Q: A helical phenylalanine, ringed by binder side chains, marks this site on a PRD domain-containing protein from Staphylococcus.

The target is: MDYTRLIIISTLPKDEIGFIAMHIVNASLDENIANIYEITKIIKSMLDIVRYHFNLAINEDELNYSRFMTHLKFFSQRLISHQSLNEVTDESLLEALKQKHAKSDACVDKIADFLLKHYHHQLSNDERVYLILHIARLLK

The starting nanobody is: QVQLVESGGGLVQPGRSLRLSCAASGYDVDMNQNAWYRQAPGKQRELVASIGILGRIKYADSVKGRFTISRDNGKNTVYLQMNSLKPEDTAVYYCNVDLTFYWGQGTQVTVSS

Backbone model:
């Protein structure tokens, strides 16, 4: 184990933020510590929005939580790296998806507002599709 | 946790075909964007093909009409069918999910006489 990674792990908080950060550290050797904490804060904020919007009691040990956390990690990494997915979703497909998953779309609107206000990030159509679908799966 | 394992590379003559596989674990291939990249010696890594969560496919101009990306959700595997191979297709091919830092180890494709 790299001594730098050992120091990072030993200084992590023990709450949910620490749990999220540990997953990021274990999954990536190339991220610096500042990026790890920023990714963790973004993930925690989006997870809280979902929890409160749907009044969910999500257990950290459940497979659905693990799958959703992985998606939020992928999303948050792209956000801080200013990267776009290669898929371009047209407006008609997005509108059909919003209608089919109206409950999830309503939650994504709150996430979009948070990201715009706190990170100056405007969700793309592709990003909305991904969030809508992953939240819809979480609700099943 | 998240792992991607490429396979199916090899040495082939020009005009022949290969099928690459990317076995994924820790995520579902039908709930993410999957992509194939390649890197030739002395060149930067470039996108070859991608398939998104809604099934939209993109190809690099140099491979359009010759390569086909697909996925098998039951096997959680992404494929790259490479037909009519040319010497300029020689590279290490990598699969990737959602433009993250998760990459496979790569599989070598060599096209020569």
């Amino acid at each position: 184990m790299d001594y730098t990674r050992l120091i990072i792990i030993s200084t992590l908080p023990k709450d949910e933020i620490g749990f999220i950060a540990m997953h990021i550290v274990n999954a990536s050797l190339d991220e610096n510590i500042a990026n790890i904490y920023e990714i963790t804060k973004i993930i925690k904020s989006m997870l809280d929005i979902v929890r409160y919007h749907f009044n969910l009691a999500i257990n950290e040990d459940e497979l659905n939580y693990s799958r959703f956390m992985t998606h939020l990690k992928f999303f948050s990494q792209r956000l801080i790296s200013h990267q776009s997915l290669n898929e371009v979703t047209d407006e008609s497909l997005l509108e059909a998806l919003k209608q089919k998953h109206a409950k999830s779309d309503a939650c994504v609107d709150k996430i979009a507002d948070f990201l715009l206000k706190h990170y100056h990030h405007q969700l793309s159509n592709d990003e909305r599709v991904y969030l809508i679908l992953h939240i819809a799966r979480l609700l099943k | 946790q998240v792992q991607l394992v490429e396979s199916g590379g090899g040495l082939v003559q020009p005009g022949r075909s290969l099928r690459l596989s990317c076995a994924a674990s820790g995520y579902d291939v039908d709930m993410n964007q999957n992509a194939w990249y390649r890197q030739a010696p002395g060149k930067q890594r470039e996108l070859v093909a991608s398939i998104g969560i809604l099934g939209r496919i993109k190809y690099a101009d140099s491979v359009k009409g010759r390569f086909t990306i697909s996925r098998d959700n039951g096997k959680n595997t992404v494929y790259l069918q490479m037909n009519s191979l040319k010497p300029e297709d020689t590279a290490v091919y990598y699969c990737n999910v959602d433009l993250t830092f998760y990459w496979g180890q790569g599989t070598q494709v060599t096209v020569s006489s």

How do they meet?

A: That residue, target F74, touches binder V2, Y27 and much of CDR3, numbering each chain sequentially. All structures and binding effects here come from computer models and their evaluation, not from measurement.

Q: The first trial is T100→V in CDR3, where threonine rests against target F74. What happens?

A: It is predicted to diminish binding. Valine only grazes F74, and binder L54 loses a backbone hydrogen bond to target E87. The hydroxyl may help position the loop.

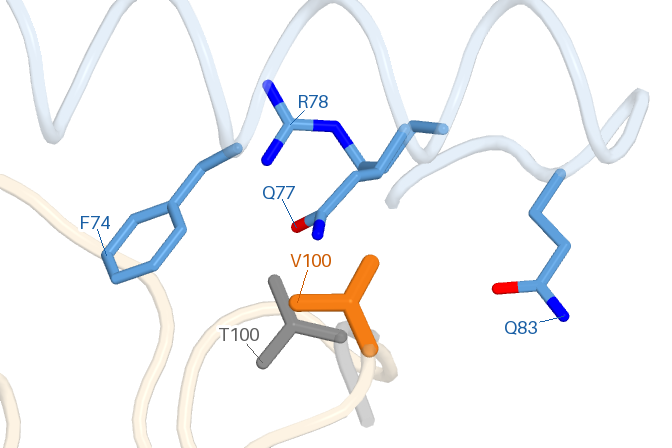
T100→V near target F74 and R78, with the old side chain gray, the new orange and target residues blue. The close-ups each come from a single predicted structure, whose polar contacts are dashed; the text counts only contacts that most of the models share.

Q: What about N32→Y in CDR1? Asparagine just brushes target F74, Y130 and H134.

A: This is predicted to boost binding and becomes the running best. Tyrosine contacts target H71, F74 and H134 and hydrogen-bonds to the H71 backbone, probably filling space asparagine leaves open.

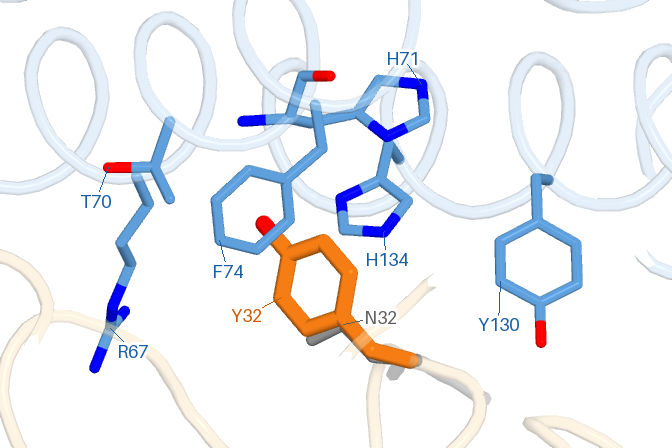
N32→Y among target H71, F74 and H134.

Q: And G52→L with F101→M? The CDR2 glycine skims target E87 and Y130, while the CDR3 phenylalanine lies against target E31.

A: The pair is predicted to diminish binding and is dropped. Leucine meets target V88 and methionine Q77, while binder I53 loses its backbone hydrogen bond to target Y130. Either change could be responsible.

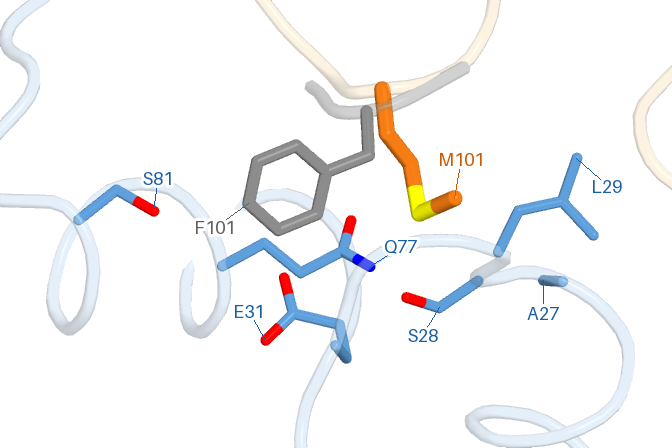
F101→M near target E31 and Q77.

Q: How does G52→D fare with L99→S? That glycine makes little contact, and the CDR3 leucine touches target L85.

A: Together they are predicted to boost binding, and both are kept. Serine hydrogen-bonds to the target's S84 backbone, and binder Q33 and R56 gain hydrogen bonds to target N86 and T89, respectively. These may outweigh placing aspartate against the like-charged target E87, though neither change can be credited alone.

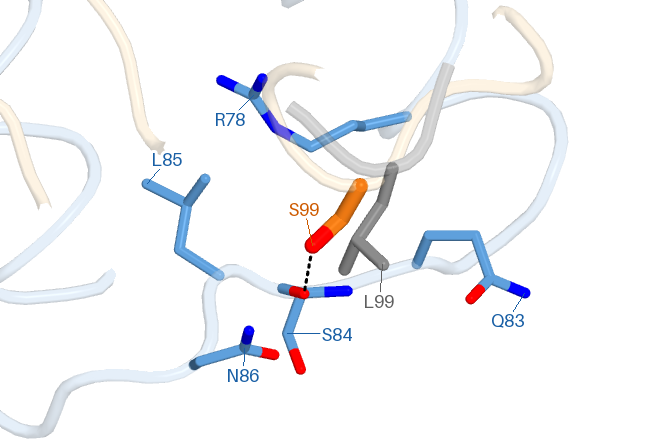
L99→S beside target S84, L85 and N86.

Q: In CDR2, R56 lies along target E87 and hydrogen-bonds to T89. What does R56→G do?

A: It is predicted to diminish binding sharply. Glycine scarcely reaches target V88, and binder D52 now sits near target D126. Arginine's positive charge probably eases this gathering of acids.

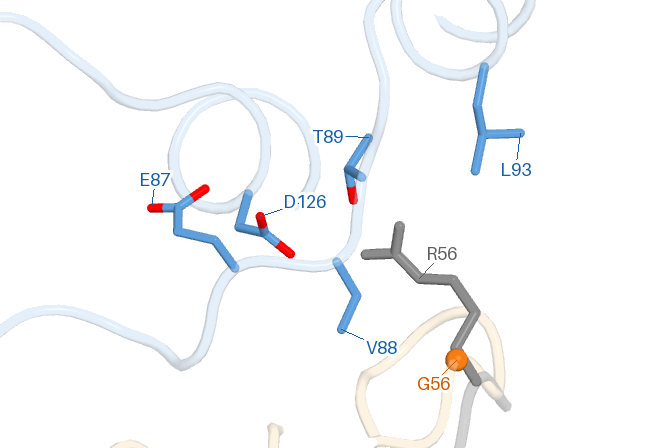
R56→G near target E87, T89 and D126.

Q: What of V29→E with I57→T? The CDR1 valine has no lasting target contact, and the CDR2 isoleucine grazes target E87.

A: Binding is predicted to diminish greatly. No reliable bound arrangement emerges, so contacts cannot explain why.

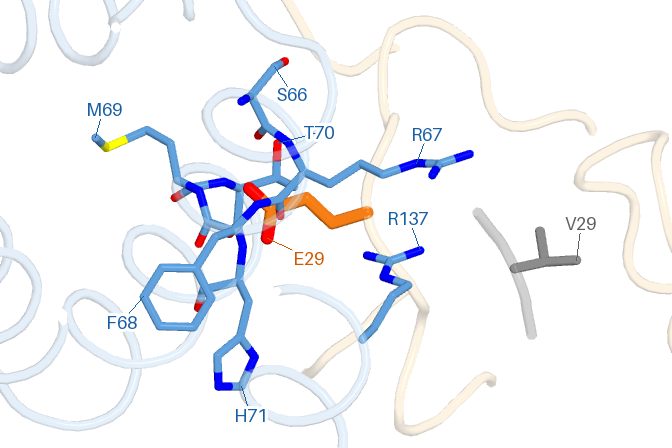
V29→E overlaid on the earlier design's pose, near target R67, T70 and H71.

Q: And V29→E alone, replacing that same noncontacting valine?

A: By itself it is predicted to diminish binding steeply, again with no dependable pose. Valine might support the shape of CDR1, or its surroundings might not tolerate a charge.

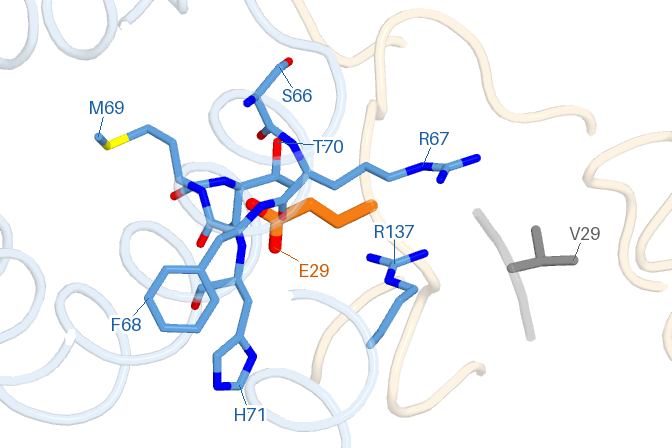
V29→E placed on the earlier design's pose, beside target R67 and R137.

Q: Suppose R56→G comes with F101→N. Arginine holds target E87 and T89, while phenylalanine touches target E31 and Q77, bonding to Q77 through its backbone.

A: The prediction is greatly diminished binding. Asparagine hydrogen-bonds to target E31, but arginine's contacts vanish and binder D52 again approaches target D126. Since R56→G alone is so costly, asparagine's effect is unclear.

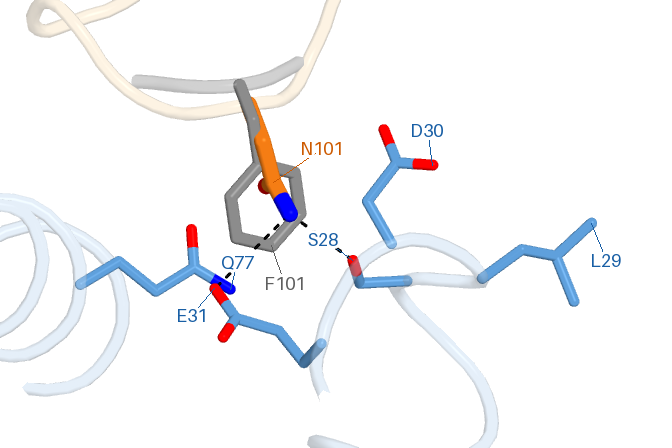
F101→N beside target E31 and Q77.

Q: How about Q33→L with I53→Y? The CDR1 glutamine touches target L85 and hydrogen-bonds to the N86 backbone. The CDR2 isoleucine sits on target Y130 and L133.

A: These changes are predicted to diminish binding heavily. Leucine keeps L85, but its side chain cannot hydrogen-bond. Tyrosine reaches target V129, which binder L54 loses. The missing bond, the extra bulk or both may be to blame.

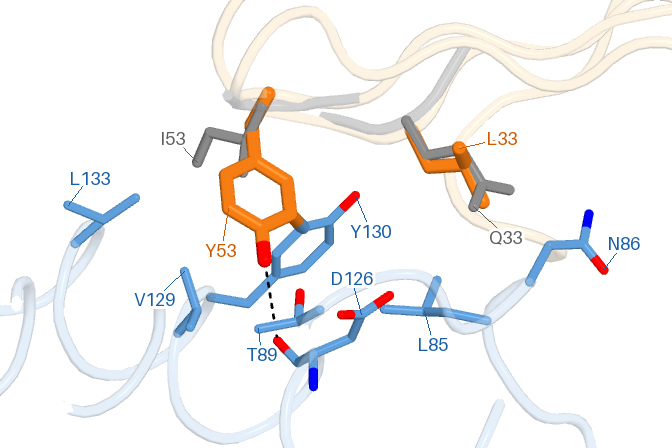
Q33→L and I53→Y with target L85, N86, V129 and Y130.

Q: V97 in CDR3 leans on target F74. What follows from V97→M?

A: Methionine is predicted to diminish binding markedly. It still touches F74, but binder Q33 loses its hold on target L85 and N86. The longer side chain may disturb its neighbors.

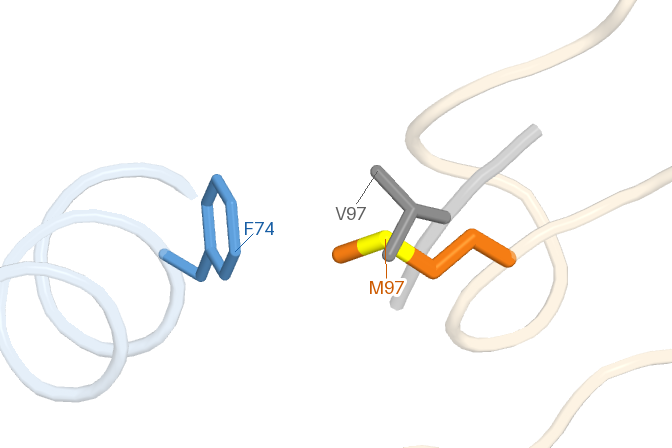
V97→M against target F74.

Q: What about Y32→T with R56→S? Tyrosine contacts target H71, F74 and H134, and arginine contacts E87 and T89.

A: Predicted binding diminishes sharply. Threonine keeps only F74, serine settles on target V88, and two backbone hydrogen bonds to target Y130 disappear. Both shortened side chains plausibly contribute.

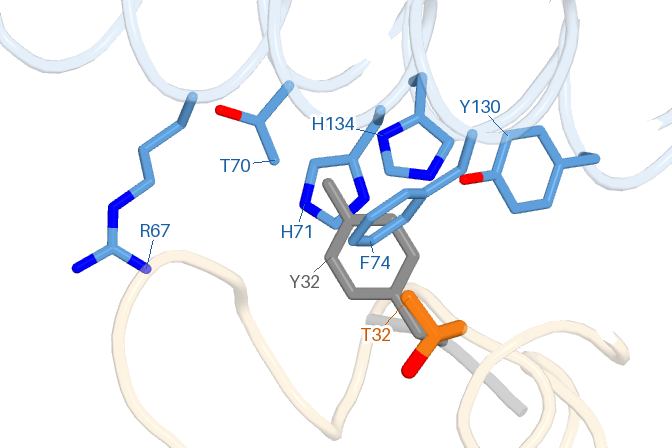
Y32→T among target H71, F74 and H134.

Q: And R56→I, at that same contact with target E87 and T89?

A: It is predicted to diminish binding, though less severely than glycine. Isoleucine rests on target V88, perhaps recovering some packing, but offers no charge to offset binder D52 near target D126.

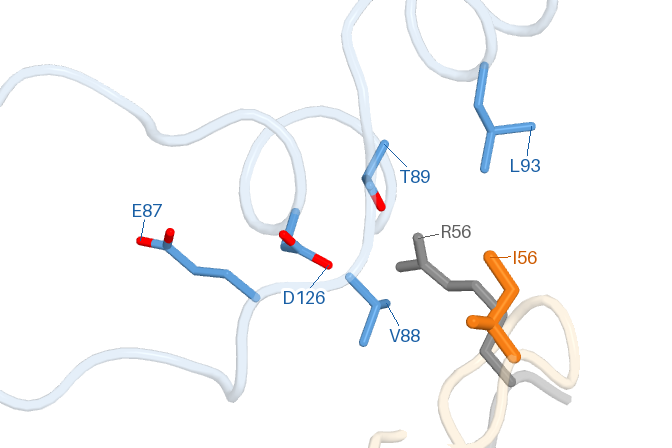
R56→I near target E87, V88 and D126.

Q: What happens with M31→T and S99→L? The CDR1 methionine touches target H134 and R137, and serine bonds to the target's S84 backbone.

A: The combination is predicted to diminish binding greatly, leaving the pose uncertain. Earlier designs dock with L99, which casts suspicion on M31→T, but this trial cannot separate them.

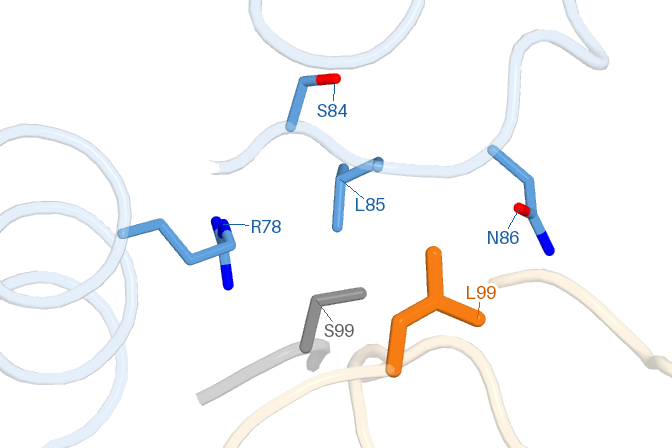
S99→L near target S84 and L85.

Q: What does S99→N do, given serine's bond to the target's S84 backbone?

A: Asparagine is predicted to boost binding and joins the running best. It keeps that bond and adds one to target N86, while binder D98 gains contact with target R78 and L85. The longer amide seems able to bridge two points on the target loop.

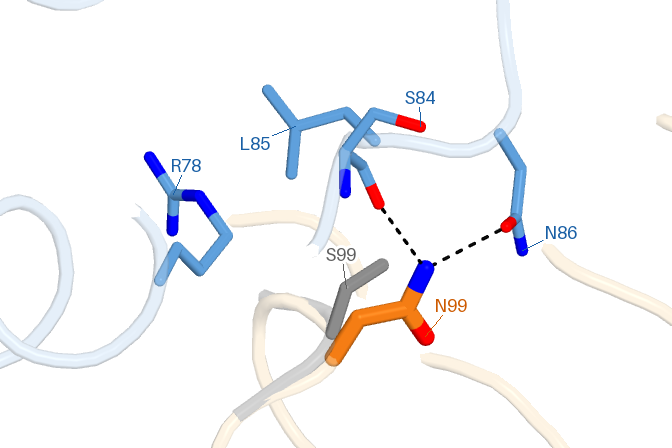
S99→N beside target S84 and N86.

Q: On this running best, how does V29→E fare? Valine still lacks a steady target partner.

A: Once more it is predicted to diminish binding steeply, with no trustworthy pose to interpret. Whatever glutamate disrupts, binder N99 apparently cannot compensate.

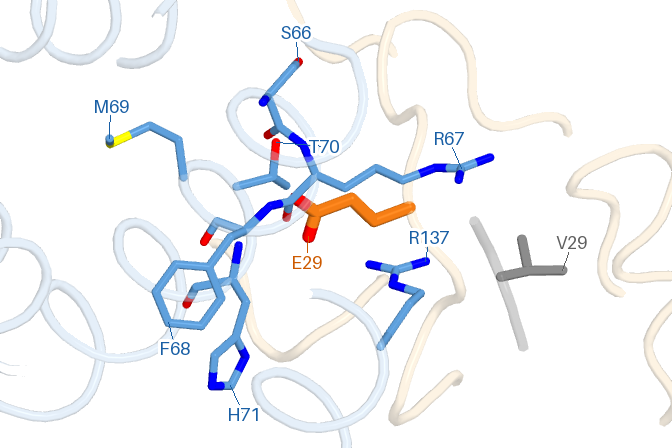
V29→E superimposed on the earlier design's pose, near target R67, H71 and R137.

Q: Which design is best overall?

A: The one carrying N32→Y, G52→D and L99→N, the last by way of serine. Together they are predicted to boost binding greatly over the start.

Its sequence is: QVQLVESGGGLVQPGRSLRLSCAASGYDVDMYQNAWYRQAPGKQRELVASIDILGRIKYADSVKGRFTISRDNGKNTVYLQMNSLKPEDTAVYYCNVDNTFYWGQGTQVTVSS

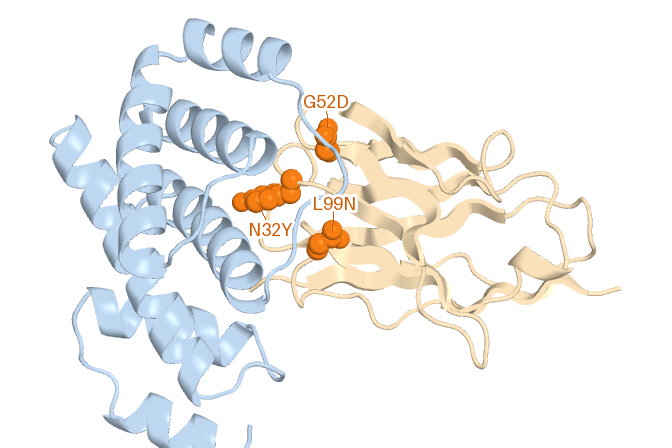
The final complex, with the target pale blue, the binder pale orange and the changed side chains as orange spheres.

Q: What does this target want from a binder?

A: The predictions favor snug packing around target F74, with tyrosine at binder position 32 also reaching target H71 and H134, and compact V97 and T100 alongside. On the target's helix from V129 to R137, the favored design places hydrophobic M31, I53 and L54. Binder D28 forms salt bridges with target R67 and R137, as binder D98 does with target R78.

Along the target's loop from S84 to T89, they favor hydrogen bonding: amides at binder positions 33 and 99, and arginine at 56, whose charge may matter especially beside binder D52. That aspartate's own value is unresolved. They disfavor replacing R56 with shorter, neutral residues, lengthening V97 to methionine, removing the T100 hydroxyl, and putting glutamate at binder position 29, even though valine there makes no steady contact.